# Tuning a helical minibinder against a flavodoxin

The target is a flavodoxin from Bacilli, a small electron-transfer protein. The site is a largely acidic surface of loops and helices, broken up by several aromatic side chains and a leucine-threonine patch.

Target sequence: MTKVLIVYASLTGNTRTGAHILEEAFKELDTDVDVLESYDADPFEYEDYDICVVGTYTYGTDADLPDEIVDFYEELEDVDLDGKVYGVFGSGDVFYVGKYCLCVDYFEEQFEKTGAQKGANGIKYNLDPDEEATTNLKSFAKELVAKLEQMN

Starting binder, 71 residues: SERRKESLQAAENPVERHMKILQYRLLAATERFEAGEGDPDVLEAEIASLRRQLAVLVERQKELQARRKAA

The two are predicted to dock like this:
């Protein structure tokens, strides 16, 4: 049975909502999905999973990583995820011109160091997920499972 | 564990910082709305969004504090 781990950092609930949309989508795809906030997670836990997901927000003029996920991010590059699929999503705020959802890109770059393969384009949405973002997140879950199946 | 306590403390810092930022944005949006500047429907939606986010941050702060003390 395909195993999925979603790790997320959320400040105002917008990323948590995205994580739960994904959790339900993965359950509908008959996967065994676990969801953890970043302060409860260690990136080496991904070794026990087939699909590795990160959700992270970007709210600020400097587009720094959320303080609570920095150590997770830094340690991730040391994990061997060869044969696994990754995907990244996150909430941003268009108020911060030029900085929209950059933390999604930072985590995609970090996952590339692990040997994991990208399963879908990163999902970026403004604040709370709207109907378009919800649809995109559901498609994202399907794409990650499909990519893993192509690799097996 | 020590790592979990440090991570929980790190999660509290952005809550405090963001509350200050959103309070300032809420003040500025409210002043624009009262001055009749811009689209009133857009400003009302922005003000409502900022208030909801501030309420969530208050609860988030309580949750993180409780988890840190229990760790």
């Amino acid at each position: 049975m395909t195993k999925v781990l979603i790790v997320y950092a959320s400040l105002t609930g917008n990323t948590r909502t995205g994580a739960h949309i994904l959790e339900e989508a993965f359950k509908e795809l008959d996967t065994d999905v676990d969801v953890l906030e970043s302060y409860d997670a260690d990136p080496f836990e991904y070794e026990d999973y087939d699909i590795c997901v990160v959700g992270t927000y970007t709210y600020g003029t400097d587009a720094d990583l959320p303080d609570e996920i920095v150590d997770f991010y830094e340690e991730l590059e040391d994990v061997d995820l060869d044969g696994k699929v990754y995907g990244v999503f996150g909430s941003g705020d268009v108020f911060y011109v030029g900085k929209y959802c950059l933390c999604v890109d930072y985590f995609e770059e970090q996952f590339e160091k692990t040997g994991a393969q990208k399963g879908a384009n990163g999902i970026k949405y403004n604040l709370d997920p709207d109907e378009e973002a919800t649809t995109n997140l559901k498609s994202f879950a399907k794409e990650l499972v499909a990519k893993l199946e192509q690799m097996n | 564990s020590e790592r979990r306590k440090e991570s929980l403390q790190a999660a509290e810092n952005p809550v405090e910082r963001h509350m200050k930022i959103l309070q300032y944005r809420l003040l500025a949006a409210t002043e624009r709305f009262e001055a009749g500047e811009g689209d009133p429907d857009v400003l009302e939606a922005e003000i409502a969004s900022l208030r909801r986010q501030l309420a969530v941050l208050v609860e988030r702060q309580k949750e993180l504090q409780a988890r840190r003390k229990a760790a």

The binder's first helix runs past target Y39, D67 and E68 toward F95 and Y96. Its second helix covers target L11 and T12 and returns to Y39. Every structure here is predicted, and every effect comes from a computed assessment of the interface, with nothing measured. Each candidate mutates the parent, meaning the best binder so far.

## 1. I21E

I21E: a better binder by prediction. The isoleucine, on helix 1, only grazes target Y96, whereas the glutamate lies against that tyrosine and hydrogen bonds to it. Adding an acid is risky on so acidic a target, but a tyrosine hydroxyl is a good partner for a carboxylate, which probably explains the gain. Binder Q53 loses its contact with target T12 along the way. This candidate becomes the parent.

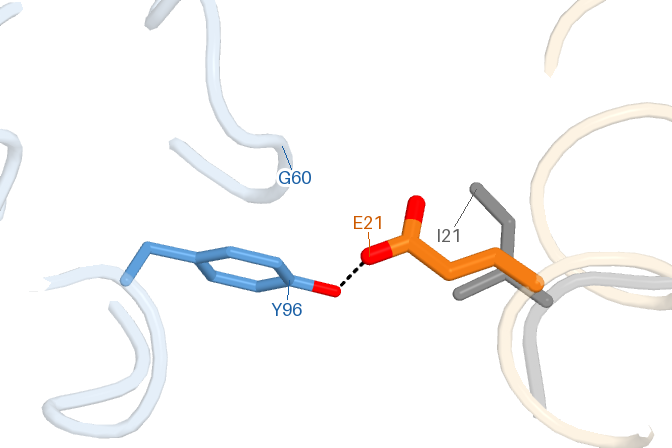
I21E beside target G60 and Y96, with the old side chain in gray, the new one in orange and target residues in blue. The close-ups each come from a single predicted structure, whose polar contacts are dashed; some don't hold up in repeat predictions, and the text doesn't count them.

## 2. N13I + V15T

This candidate carries N13I + V15T and is predicted to bind far less well than the parent. In the parent's first helix, N13 brushes target D67 and V15 rests on target L11. The mutant cannot be placed reliably, so its contacts are unknown. Putting a hydrophobe beside an acid and a hydroxyl against a leucine could each do harm. Neither mutation is kept.

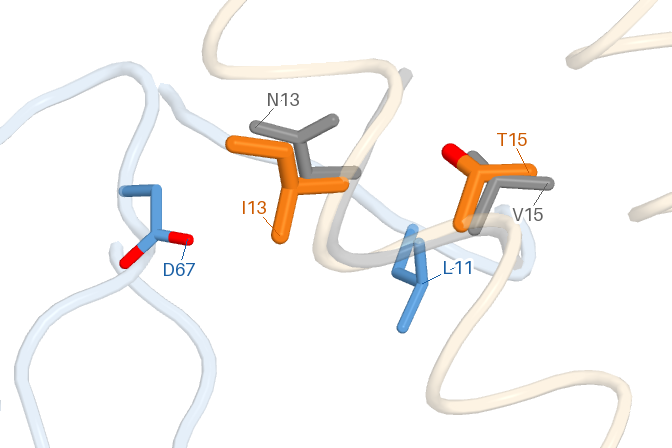
N13I + V15T with target L11 and D67.

## 3. R17M + R25E

With R17M + R25E in place, modelled binding falls far below the parent's, and the pair is dropped. Both arginines sit on helix 1. R17 forms a salt bridge with target D67, while R25 pairs with target D93, lies against F95 and hydrogen bonds to Y96. No trustworthy binding mode emerges for the mutant. Removing two positive charges and setting an acid near target D93 is a plausible cause, though the two effects cannot be separated.

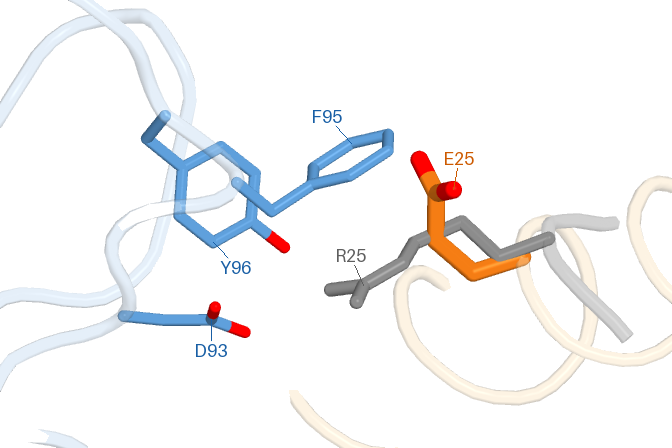
R25E, laid onto the parent's pose, with target D93, F95 and Y96.

## 4. A11H + R25L

A11H + R25L: a much weaker predicted binder, again with an uncertain placement. In the parent, A11 on helix 1 sits against target E68, where histidine may be too bulky. Leucine at binder position 25 could in principle still touch target F95, but it cannot supply the salt bridge to D93 or the hydrogen bond to Y96. Either mutation might be responsible, and the parent stands.

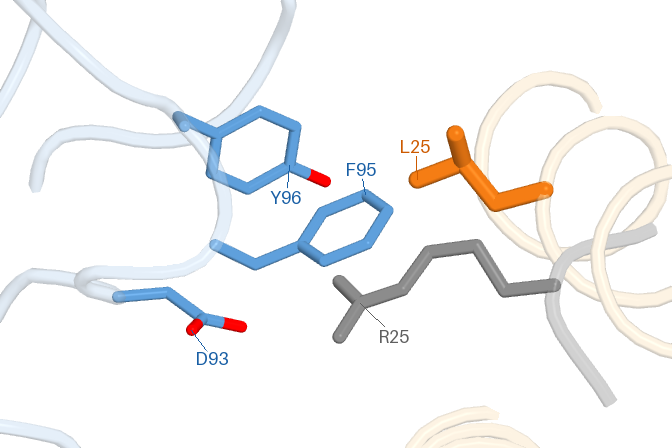
R25L with target D93, F95 and Y96.

## 5. A11V

Carrying A11V alone, the binder is expected to underperform the parent. Valine keeps the contact with target E68 and adds one with Y39, while binder R67 gains a salt bridge to target E37. These extra contacts do not explain the loss. Valine's branching may fit the space poorly, and it is less comfortable in a helix than alanine. A11 stays.

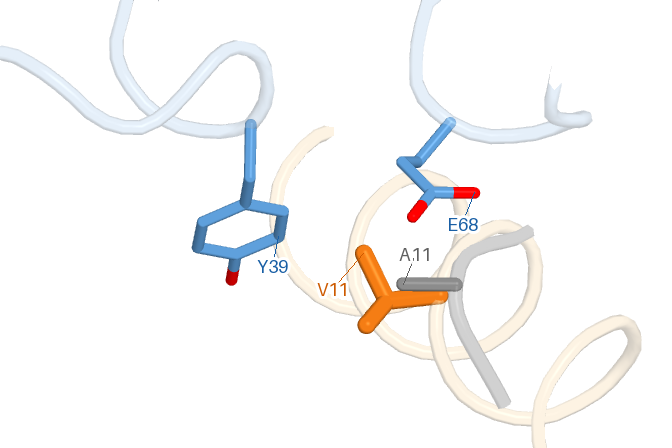
A11V with target Y39 and E68.

## 6. R60I

With R60I in place, predicted binding weakens. R60, on helix 2, hydrogen bonds to the backbone of target S10 and pairs with target E37, despite lying near the target's own R16. Isoleucine can do neither and only skims target L11 and T12. The binder also shifts, breaking its R3, R4 and L8 contacts with target E75, D40 and Y39, respectively. The arginine seems to help position both helices, and it is retained.

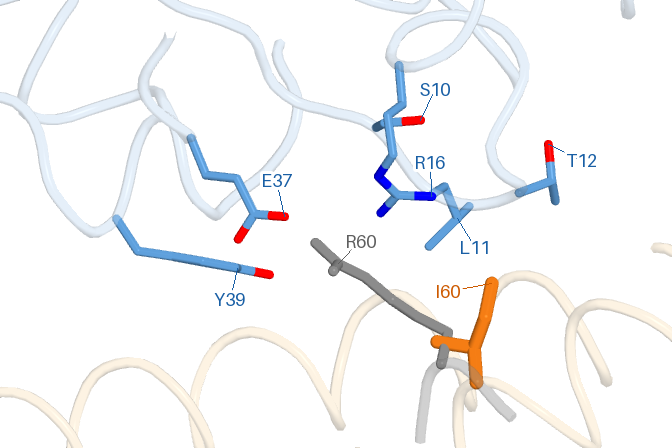
R60I with target S10, L11, T12, R16, E37 and Y39.

## 7. L64F

L64F: a far worse binder in the model. L64 on helix 2 is one of several binder side chains gathered around target Y39. Phenylalanine might look like a natural partner for a tyrosine, but the mutant yields no dependable complex. The larger, more rigid ring may not fit among those neighbors, though there are no new contacts to confirm it. The leucine remains.

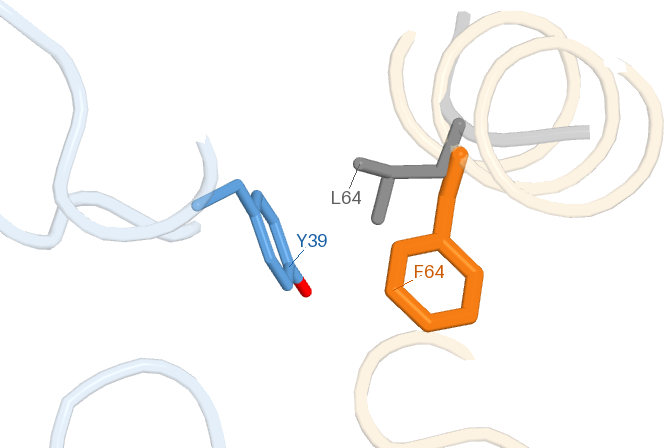
L64F beside target Y39.

## 8. S7R + N13R

This candidate carries S7R + N13R and is predicted to outbind the parent. On helix 1, R7 lies against target Y39 as the serine did, and R13 turns a glancing contact with target D67 into a salt bridge. Both add positive charge facing an acidic surface, which probably helps, but the gain cannot be assigned to either alone. Both join E21 in the new parent.

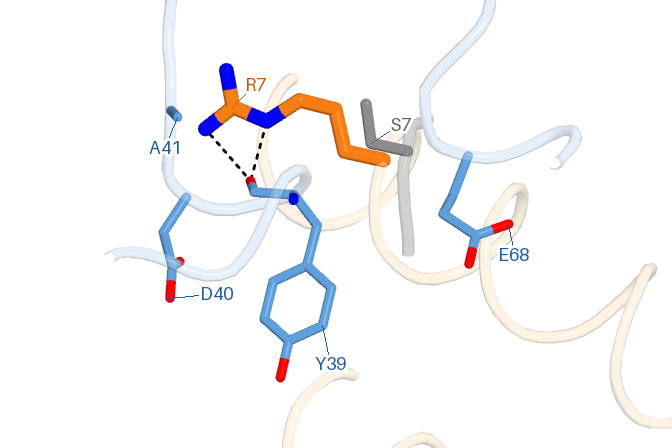
S7R with target Y39, D40, A41 and E68.

## 9. R13L

With R13L in place, the binder about matches the parent in predicted binding. Leucine gives up the salt bridge and hardly reaches target D67. That bridge therefore looks dispensable, perhaps because binder R17 also pairs with this aspartate. This hints that S7R mattered in the previous gain, although leucine is not a return to the original asparagine. The parent keeps R13.

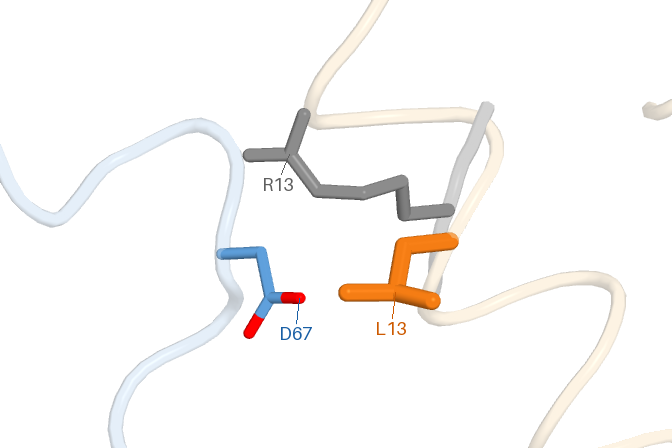
R13L beside target D67.

## 10. R17D

R17D: essentially no change in computed binding. The salt bridge to target D67 disappears, and the aspartate finds no lasting partner. Binder R13 is still available to that acid, so the two arginines may cover for each other. This casts suspicion on R25E in candidate 3, but that background lacked R13, so R17 may have mattered more there. R17 stays.

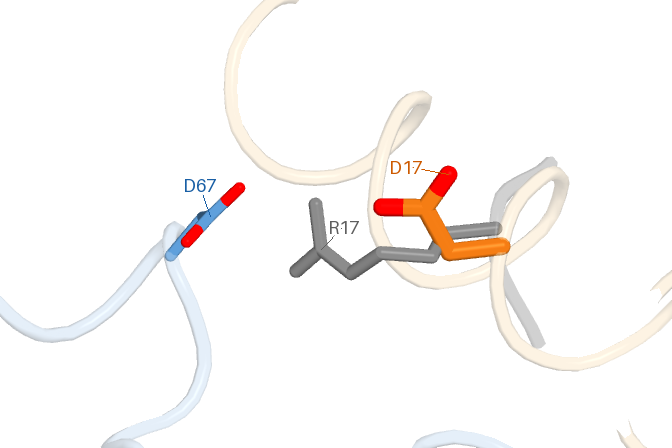
R17D near target D67.

## 11. L8Y

The binder carrying L8Y is predicted to bind about as well as the parent. Tyrosine leans on target Y39 from helix 1 just as leucine did, and binder A11 now touches Y39 too. There appears to be room for a ring here, unlike at binder position 64, but no reward for it. The mutation is not carried forward.

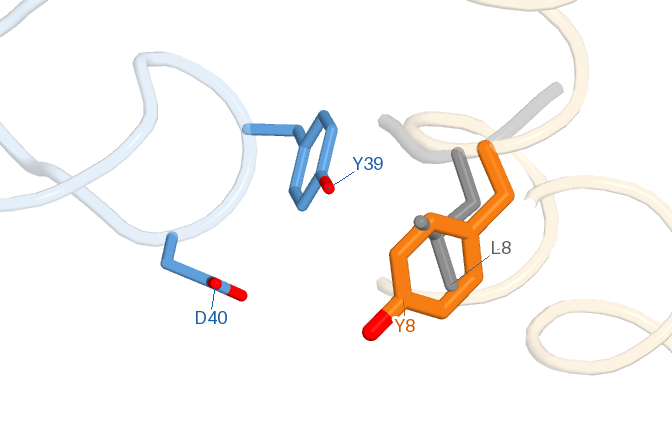
L8Y with target Y39 and D40.

## 12. R60F

With R60F in place, the binder is expected to fall far short of the parent. The ring settles on target L11, giving up the hydrogen bond to S10 and the salt bridge to E37. Binder R67 leaves target Y39 and pairs with E37, while binder R7 gains a hydrogen bond to the backbone of target S38. Two different hydrophobes have now lost ground at position 60, suggesting that arginine's polar contacts are what count. The parent is unchanged.

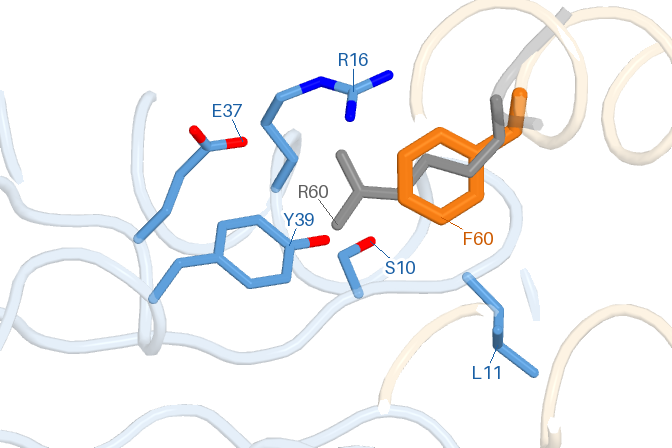
R60F with target S10, L11, R16, E37 and Y39.

## 13. E21L + V56I

E21L + V56I: a worse binder by prediction, so neither is kept. On helix 2, I56 preserves valine's contact with target T12. L21, however, makes only faint contact with target Y96, and the hydrogen bonds to that tyrosine from binder positions 21 and 25 both vanish. Given candidate 1, losing the glutamate is the likelier cause, although V56I is not tested alone.

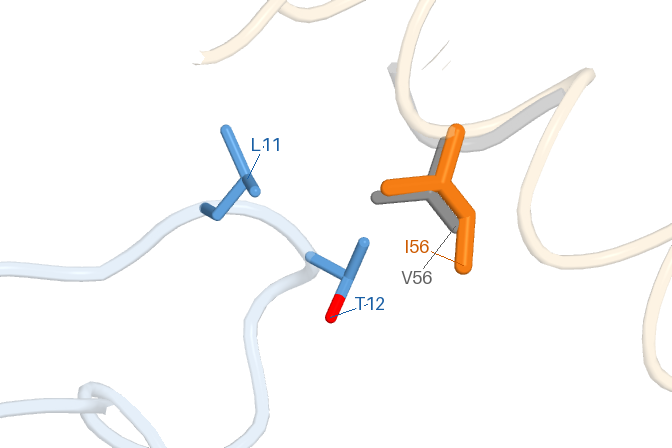
V56I with target L11 and T12.

## 14. A11R + P14A

This candidate carries A11R + P14A and underperforms the parent in modelled binding. R11 reaches widely across the target, hydrogen bonding to the S10 backbone, pairing with E37 and touching Y39 and E68. One turn along helix 1, alanine trades proline's packing against target D67 for a few marginal contacts.

Binder R4 gains contact with target Y39, but binder R67 loses its packing there, and binder R3 and R13 lose their bridges to target D42 and D67. Those losses may outweigh the additions, with either mutation contributing. The pair is set aside.

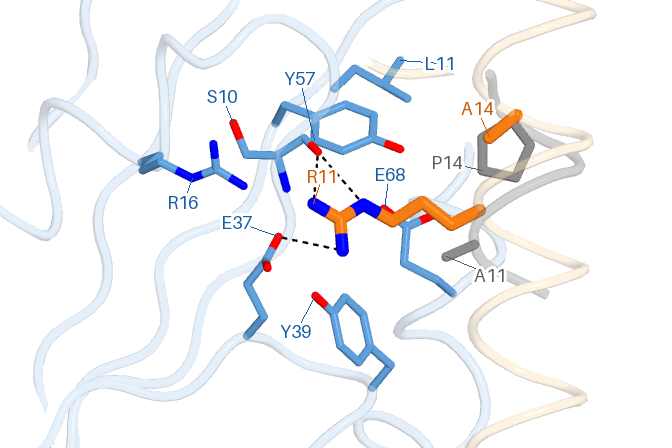
A11R + P14A with target S10, L11, R16, E37, Y39, Y57 and E68.

## 15. R7V + L57I

With R7V + L57I in place, predicted binding drops below the parent's. V7 still touches target Y39 but has no charge, and I57 on helix 2 holds target T12 while letting go of L11. Binder R3 and A11 lose their contacts with target D42 and E68, while binder Q53 and R67 gain contacts with target T12 and D40. Lost positive charge and poorer coverage of the target leucine are both reasonable explanations. Neither mutation is adopted.

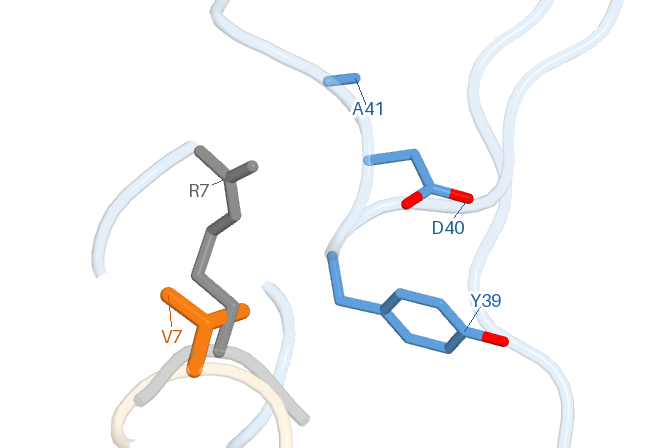
R7V with target Y39, D40 and A41.

## 16. P14D

P14D: a stronger predicted binder. Proline simply rests on target D67, whereas aspartate nestles against target P66 and D67 and hydrogen bonds to the backbone of D67 and E68. Charge alone would argue against placing an acid beside two others. A short carboxylate is well suited to accepting hydrogen bonds from backbone amides, however, and these apparently outweigh the repulsion. D14 enters the parent.

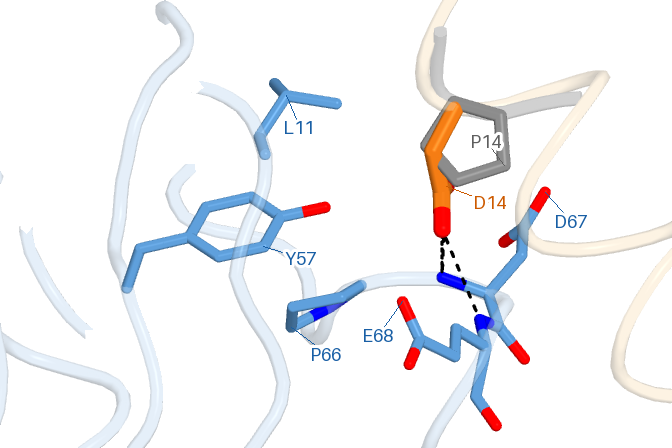
P14D with target L11, Y57, P66, D67 and E68.

## 17. H18I + S49L

Carrying H18I + S49L, the binder is predicted to bind less well than the parent. I18 on helix 1 touches target L11 and Y59 as histidine did, and position 49 on helix 2 only grazes target L127 with either side chain. Binder D14 gains a hydrogen bond to target Y57, while binder R17 loses its bridge to target D67. That bridge looked expendable earlier, so the contacts offer no clear explanation. The parent stands.

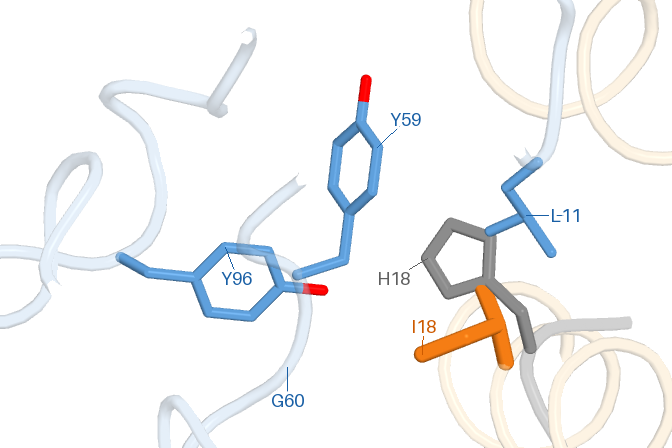
H18I with target L11, Y59, G60 and Y96.

## The best design and what this target favors

The best design is candidate 16, which carries S7R + N13R + P14D + I21E. It is predicted to bind far better than the starting binder, and its interface is modelled with confidence.

Final sequence: SERRKERLQAAERDVERHMKELQYRLLAATERFEAGEGDPDVLEAEIASLRRQLAVLVERQKELQARRKAA

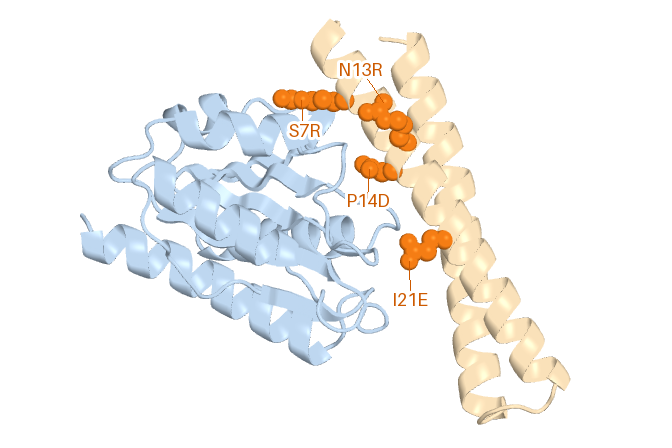
The whole final complex, with the target in pale blue, the binder in pale orange and side chains that differ from the start as orange spheres.

The predictions favor arginines facing the target's acids. Binder R3 pairs with target D42 and E75, and in the final model binder R7 pairs with E75, lies on Y39 and hydrogen bonds to the A41 backbone. Binder R60 has the clearest support, linking target S10 and E37. Binder R25 also looks important at target D93, F95 and Y96, though it is only replaced alongside other mutations. Binder R13 and R17 share target D67, and either seems expendable when the other is present.

Acids are favored where they have a specific hydrogen-bond donor: binder E21 at target Y96, and binder D14 at the backbone of target D67 and E68. For packing, the models prefer a small alanine at binder position 11 and leucine over phenylalanine at 64, while position 8 accepts leucine or tyrosine. Binder V15, H18 and L57 around target L11 seem worth keeping, on the weaker evidence of paired mutations.

The predictions argue against hydrophobes at binder positions 21 and 60, against removing the positive charge at 25, and against adding bulk at 11 or 64 merely to touch more of the target.